Q: A tryptophan sits on one strand of the site, among leucines, a methionine and acidic side chains. What protein is this, and what faces it?

A: The target is the bacterial immunity protein Imm1, and facing it is a helical minibinder of 85 residues. Every structure and binding effect here is computed, not measured.

Q: Take this target sequence: MDRYQEIWVEGPNDQSLCALINGEVGWLMYLRHKGDTGFSSRNPDYVGAADAEIDYMLNNGQQDWYPASWALPLTLVNQALDYFRSTGTVPPFITWHDDSGD

And this starting binder: DDEEKAKIIKKLRIIMRILYLSLDRAYEQIERESDDIDEEKKEKLLDVIRVIMGRLRELIPDLENNIEAAKKLIEIAKAFLKSLN

Co-folded model of the target and the binder:
């Protein structure tokens, strides 16, 4: 189970950051409030196969697959988590895709 | 046209998975709450979360045939999550 993690960090104004981790990579979601569909990370430096996927295991035991091009190195994921823990604001060094519909 | 439909499906899939994660988190938070919430209310909230999460799991792999149902479920999930403040 240490290979897979689902991490949530709360901000002071209902914003949150979620990381899904598989070993040395992870995928980030930033939510501005409860019920937000928010923003999810992309990896602009990705150089692998366009159709490659990476799996994640949710805390409820469910497995999900996402494009490998969305996954970030674990060091960058941890930096984003630390940034959000200290600031409560969206990490500016992450490439975000707008899933909000706004 | 088929290109616009595929674009809509990709957006809906991402939105539904994010809402699924949010609901799973809400489940864990409610489950861990101490004596501050009436047990009957707590179980009712957990049941609603399970139903919405189950519907999301059912629709995500078959979005081509369920676009309108998915849009309605998204609004239900968003409203429910907002109500948990």
């Amino acid at each position: 189970m240490d290979r897979y993690q689902e991490i949530w960090v709360e901000g002071p104004n209902d914003q949150s950051l979620c990381a899904l981790i598989n070993g040395e990579v992870g995928w980030l979601m930033y939510l501005r409030h409860k019920g937000d569909t928010g923003f999810s990370s992309r990896n602009p430096d990705y150089v692998g196969a366009a159709d490659a996927e990476i799996d994640y295991m949710l805390n409820n035991g469910q497995q999900d697959w996402y494009p490998a091009s969305w996954a970030l190195p674990l060091t960058l994921v941890n930096q984003a988590l630390d940034y959000f823990r200290s600031t409560g604001t969206v990490p500016p060094f992450i490439t975000w895709h707008d899933d909000s519909g706004d | 046209d088929d290109e616009e439909k595929a674009k809509i499906i990709k957006k809906l899939r991402i939105i539904m998975r994010i809402l699924y994660l949010s609901l799973d988190r809400a489940y864990e938070q409610i489950e861990r709450e101490s004596d501050d919430i009436d047990e009957e209310k707590k179980e009712k909230l957990l049941d609603v979360i399970r139903v919405i999460m189950g519907r999301l799991r059912e629709l995500i792999p078959d979005l081509e045939n369920n676009i309108e149902a998915a849009k309605k479920l998204i609004e239900i999930a968003k409203a429910f999550l907002k109500s948990l403040n």

How do they meet?

A: Mostly through the binder's first helix, with some contacts from the second and third. Mutations are always in the binder, and each variant is compared with the template, the best design so far.

Q: Arg17 and Arg57 form salt bridges with target Asp64, Arg25 forms one with target Glu10, and Ile18 touches target Met29, Thr37 and Asp99. What do Arg17Tyr, Ile18Val, Arg25Glu and Arg57Gln together do to affinity?

A: They lower predicted affinity and leave no reliable pose. Removing three positive charges opposite an acidic surface may be costly, but no single mutation can be blamed.

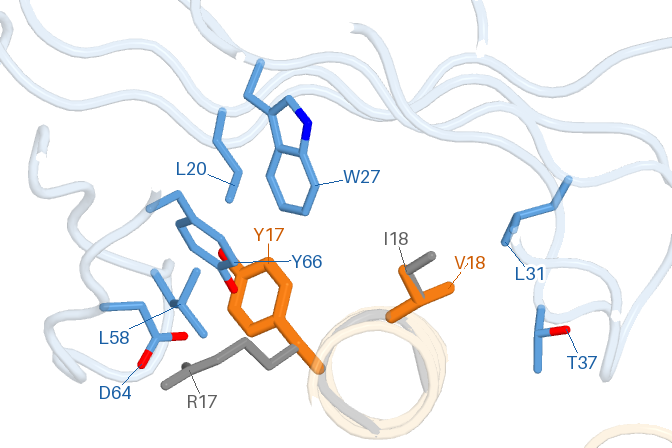
Arg17Tyr and Ile18Val, overlaid on the template's pose near target Asp64, Tyr66 and Thr37, with old side chains gray, new ones orange and target residues blue. Here and below, any dashes link polar atoms that lie close in one sampled model; some don't hold up in repeat predictions, and the text doesn't count them.

Q: Besides pairing with Glu10, Arg25 in the first helix lies against the target's Trp8. Tighter or looser binding after Arg25Ile?

A: Looser, in the prediction. The binder shifts, and the isoleucine meets target Leu31 instead. The lost salt bridge probably matters more than the new hydrophobic contact.

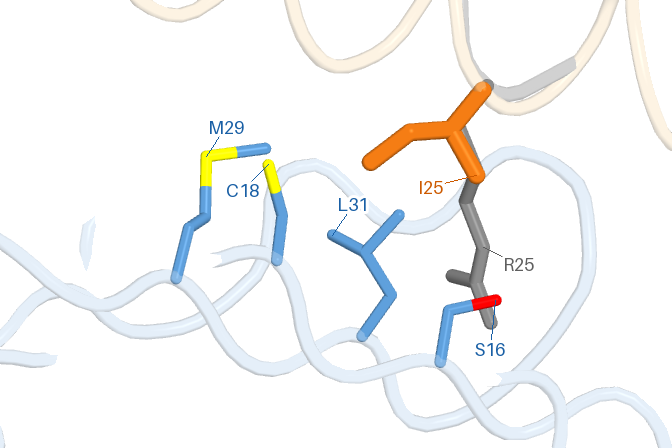
Arg25Ile near target Leu31 and Met29, with the old binder overlaid on the new pose.

Q: Leu21, one helical turn earlier, nestles against target Leu20, Met29 and Leu58. Would Leu21Tyr be considered affinity-maturing?

A: No, it sharply erodes predicted affinity, and the placement becomes uncertain. A large ring with a hydroxyl may not fit this hydrophobic patch.

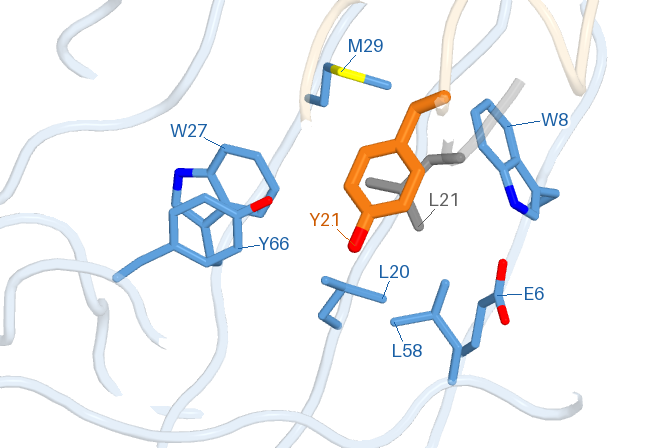
Leu21Tyr among target Leu20, Met29 and Leu58.

Q: Arg17 and Arg57 pair with target Asp64, Leu21 sits in that patch, and Asp24 touches target Asn60. What do Arg17Leu, Leu21Lys, Asp24Pro and Arg57Val do to affinity?

A: They lower it greatly in the model, with no dependable pose. Lost salt bridges, a charge in the patch and a proline within the helix could each contribute.

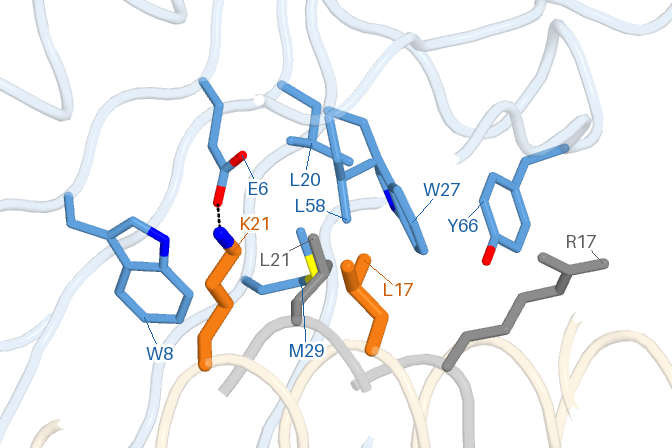
Leu21Lys and Arg17Leu near target Leu20, Met29, Leu58 and Tyr66.

Q: Tighter or looser after Leu21Phe, which keeps the residue facing the target's leucines and methionine nonpolar?

A: Much looser, by prediction, and no convincing pose emerges. Phenylalanine lacks tyrosine's hydroxyl, so the ring's bulk or shape seems to be trouble enough.

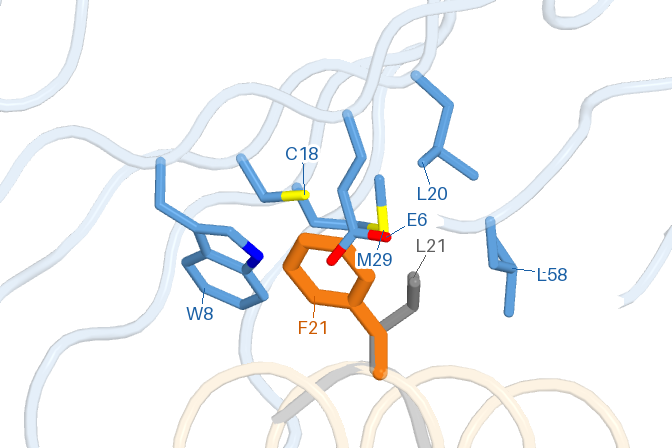
Leu21Phe overlaid on the template's pose near target Trp8, Leu20 and Met29.

Q: Would Leu21Ser, a small residue against the same patch, mature affinity?

A: No, predicted affinity falls steeply and the pose is unresolved. Serine is probably too short and polar to cover what leucine covers.

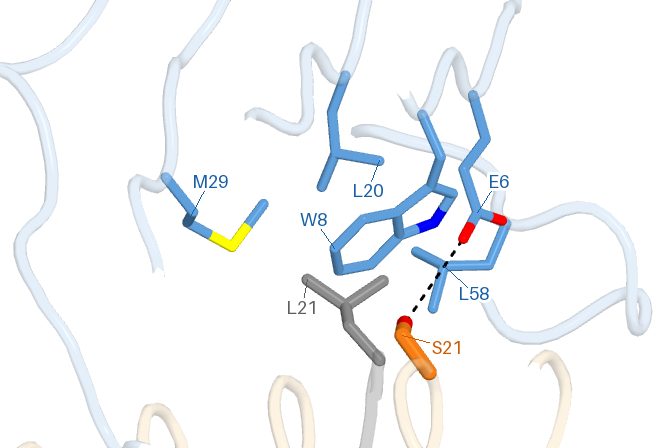
Leu21Ser opposite target Leu20, Met29 and Leu58.

Q: What does Arg25Met do, putting a long neutral chain where arginine meets target Trp8 and Glu10?

A: It lowers predicted affinity a great deal, with no trustworthy pose. Methionine can mimic arginine's stalk but cannot pair with glutamate, which suggests length alone is insufficient.

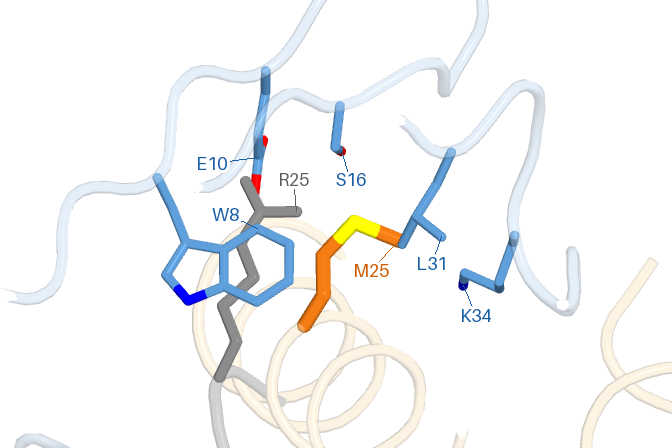
Arg25Met near target Trp8 and Glu10.

Q: Ile15 and Lys78 touch target Thr37, Leu21 occupies the patch, and Ser22 grazes target Trp8 and Leu31. Tighter or looser after Ile15Met, Leu21Tyr, Ser22Lys and Lys78Ala?

A: Far looser in the model, which cannot place the binder reliably. Leu21Tyr is very damaging alone, so this says little about the other three.

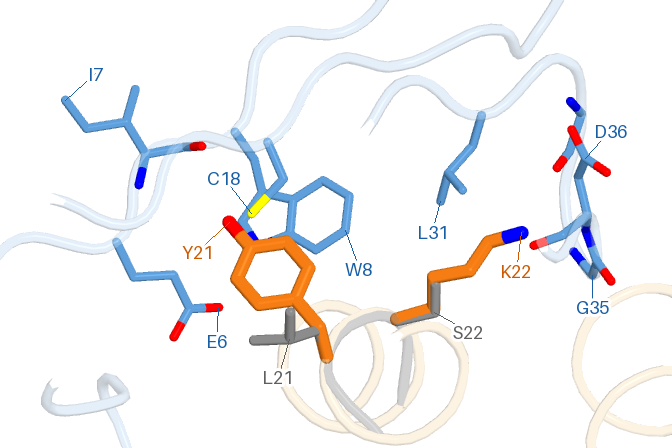
Leu21Tyr and Ser22Lys overlaid on the template's pose near target Glu6, Trp8 and Leu31.

Q: Leu81, in the third helix, rests on Gly35 in a target loop. Is Leu81Phe affinity-maturing?

A: No, it erodes predicted affinity. The phenylalanine keeps Gly35 and adds target Lys34, so the contacts don't explain the loss.

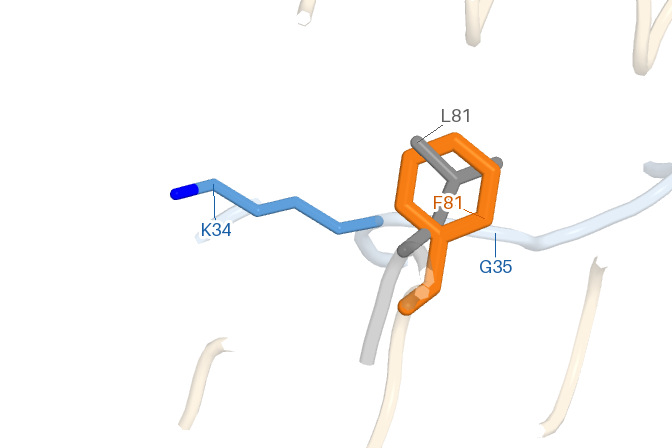
Leu81Phe beside target Lys34 and Gly35.

Q: Lys78, in that same helix, leans on target Thr37. What does Lys78Glu do to affinity?

A: It lowers predicted affinity and leaves the pose in doubt. A negative charge may be unwelcome on so acidic a target, though the lysine has no salt bridge to lose.

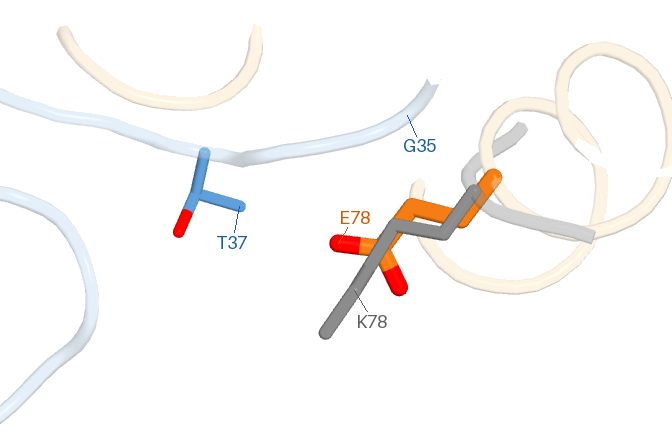
Lys78Glu near target Gly35 and Thr37.

Q: Tighter or looser with Lys78Thr, a neutral residue at that Thr37 contact?

A: Much looser, as modelled, again without a settled pose. Since threonine fares worse than glutamate, charge cannot be the whole story. Lysine's reach may matter, or threonine may suit the helix poorly.

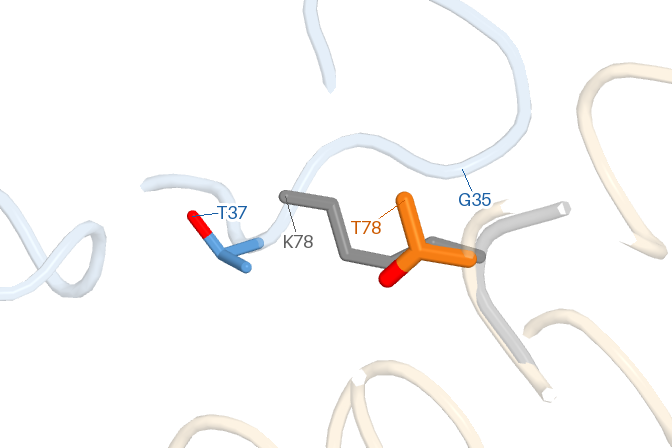
Lys78Thr near target Gly35 and Thr37.

Q: Would Arg25Leu, facing target Trp8 and Glu10, be affinity-maturing?

A: No, predicted affinity drops heavily and no credible pose remains. Leucine suits helices, so the missing positive charge is the likelier cause.

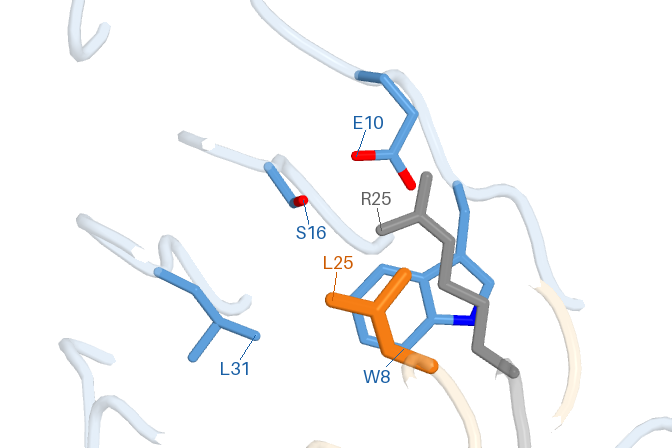
Arg25Leu near target Trp8, Glu10 and Leu31.

Q: What does Leu21Glu do at the contact with target Leu20, Met29 and Leu58?

A: It lowers predicted affinity severely, and the binder's position is unclear. Burying a carboxylate among nonpolar residues, near target Glu6, is probably expensive.

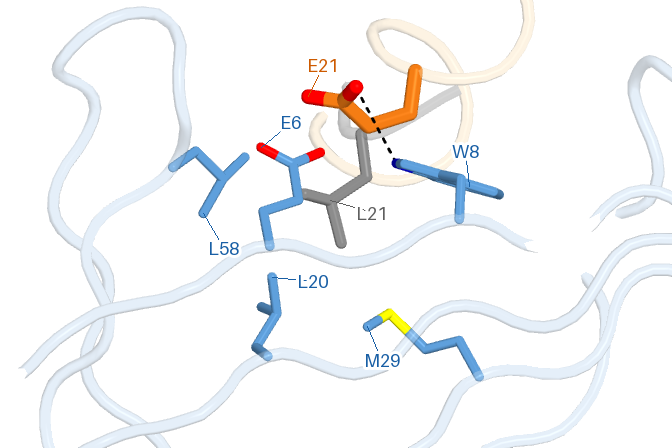
Leu21Glu near target Glu6, Leu20, Met29 and Leu58.

Q: Tighter or looser after Arg25Lys, again opposite target Trp8 and Glu10?

A: Tighter, by prediction, and this variant becomes the template. Lysine keeps both the Trp8 contact and the salt bridge. Binder Leu21 now reaches target Glu6, while binder Tyr20 loses a hydrogen bond to target Gln62. The retained charge probably explains why lysine is tolerated, but its advantage is unexplained.

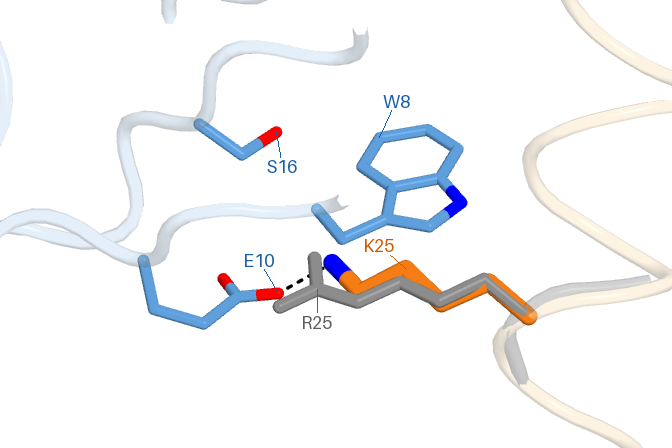
Arg25Lys beside target Trp8 and Glu10.

Q: Ile15 touches target Thr37, Ser22 brushes Trp8 and Leu31, Arg57 pairs with Asp64, and Leu84's backbone hydrogen-bonds to Lys34. Would Ile15Ser, Ser22Met, Arg57Gln and Leu84Trp mature affinity?

A: No, they greatly erode predicted affinity, with no firm pose. Losing the salt bridge or adding bulk could be responsible, but the effects can't be separated.

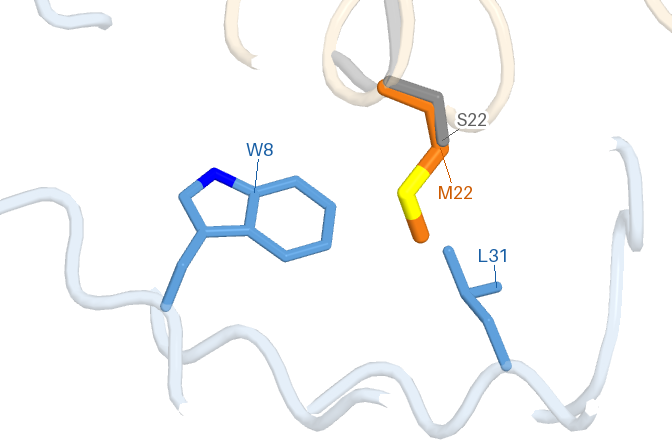
Ser22Met overlaid on the template's pose near target Trp8 and Leu31.

Q: Ile14, in the first helix, lies against target Trp70 and Asp99. What does Ile14Leu do to affinity?

A: It lowers predicted affinity sharply. Leucine keeps both partners and adds target Trp27, and binder Tyr20 regains its hydrogen bond to Gln62. However, binder Ile18 loses target Met29, and binder Arg57 loses its salt bridge to Asp64. The different branching may alter how the helix sits.

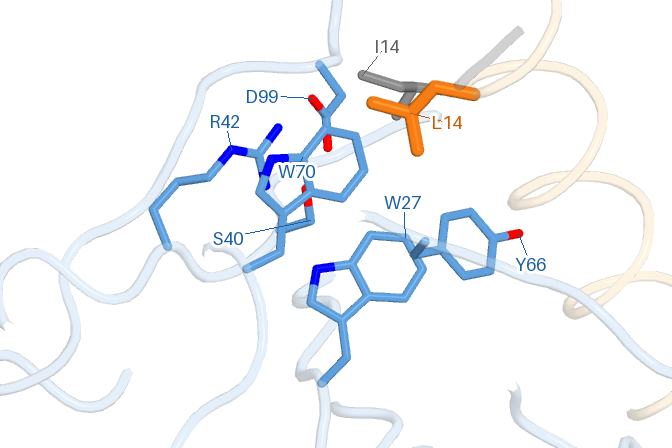
Ile14Leu among target Trp27, Trp70 and Asp99.

Q: Tighter or looser after Lys25Pro, where the lysine holds target Trp8 and Glu10?

A: Far looser in the prediction, with no reliable pose. Proline removes the charge and probably distorts the main binding helix too.

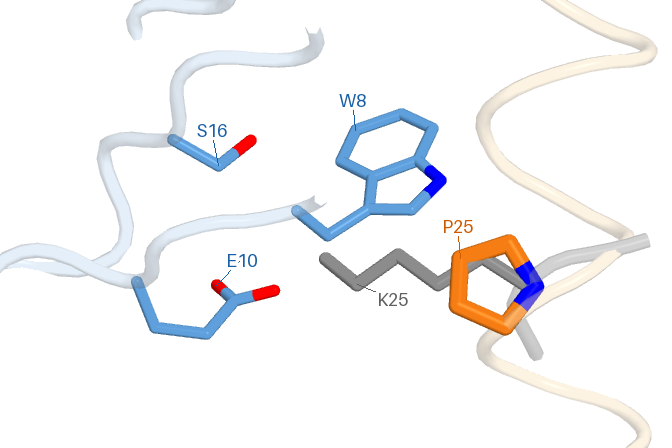
Lys25Pro near target Trp8 and Glu10.

Q: Asp24, in the first helix, touches target Asn60 and lies near target Glu6. Would Asp24Asn be affinity-maturing?

A: Yes, it greatly raises predicted affinity and joins Lys25 in the template. Asparagine keeps the Asn60 contact with almost the same shape, and probably helps by removing repulsion from Glu6. The gain comes even though binder Glu28 now lies near that glutamate.

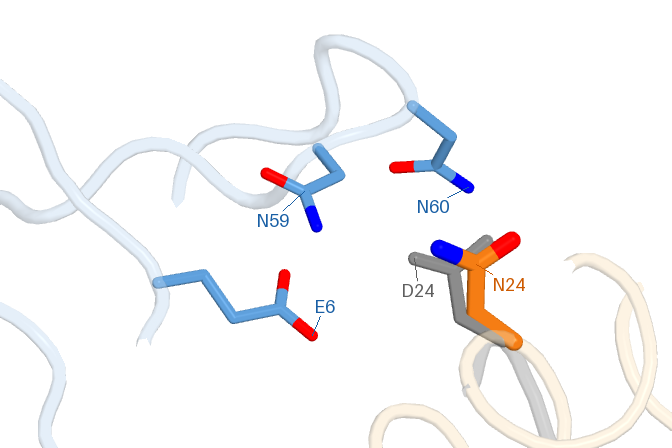
Asp24Asn near target Glu6, Asn59 and Asn60.

Q: Arg17 now pairs with target Asp64, touches Tyr66 and hydrogen-bonds to Trp65's backbone. Lys25 holds Trp8 and Glu10, Ser22 skims Trp8 and Leu31, and Leu84 scarcely reaches Lys34. What do Arg17Gln, Ser22Asn, Lys25Arg and Leu84Gly do to affinity?

A: They raise predicted affinity, and all four carry forward. Gln17 gives up the salt bridge but keeps the other contacts and adds a hydrogen bond from its backbone to target Tyr66. Arg25 keeps lysine's partners, Asn22 touches only lightly, and Gly84 makes no lasting contact.

The pose shifts, so binder Arg13 pairs with target Glu53 and hydrogen-bonds to Trp65's backbone, and binder Ile14 reaches Tyr66, while a few earlier contacts go. Closer engagement of that target strand may explain the gain, but no one mutation earns the credit.

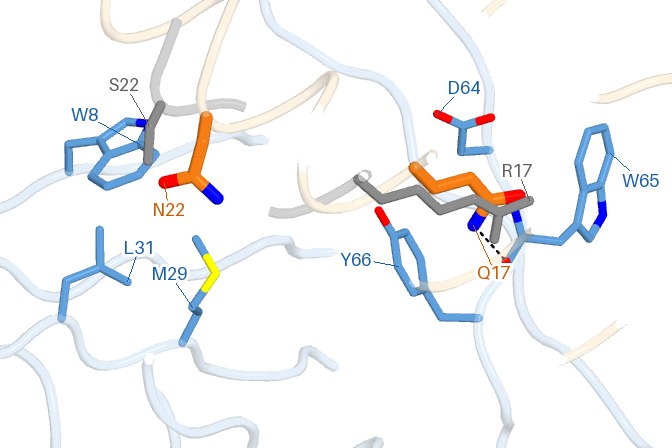
Arg17Gln and Ser22Asn near target Asp64, Trp65, Tyr66, Trp8 and Leu31.

Q: Which design is best overall?

A: That last variant, with a confidently modelled interface and far stronger predicted binding than the start. It carries Arg17Gln, Ser22Asn, Asp24Asn and Leu84Gly, with position 25 back to arginine.

Its sequence is: DDEEKAKIIKKLRIIMQILYLNLNRAYEQIERESDDIDEEKKEKLLDVIRVIMGRLRELIPDLENNIEAAKKLIEIAKAFLKSGN

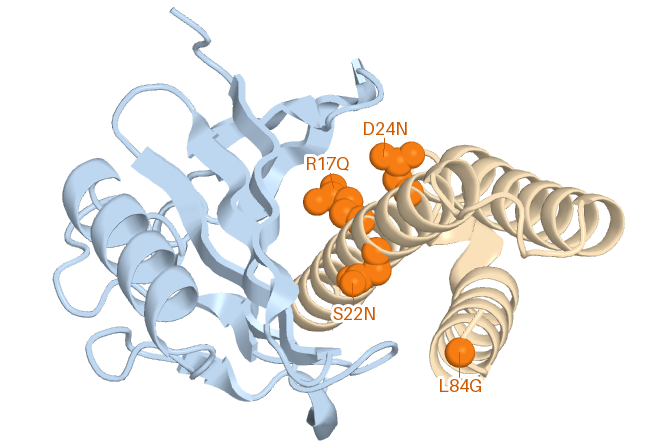
The final complex, with the target pale blue, the binder pale orange and side chains that differ from the start as orange spheres.

Q: What does this target want from a binder?

A: The predictions favor a helix with leucine at 21, against target Leu20, Met29 and Leu58, and isoleucine at 14, against Trp70. They favor lysine or arginine at 25, lying on target Trp8 and pairing with Glu10, and neutral asparagine at 24, near Glu6.

The best model also uses binder Ile18 and Tyr20 for packing, Gln17 for backbone hydrogen bonds, and Arg13 and Arg57 for salt bridges to target Glu53 and Asp64, though none of these is tested alone.

The predictions disfavor aromatic, small polar or acidic residues at 21, uncharged ones at 25, aspartate at 24 and leucine at 14. In the starting pose, they also prefer Lys78 and Leu81 to the replacements tried.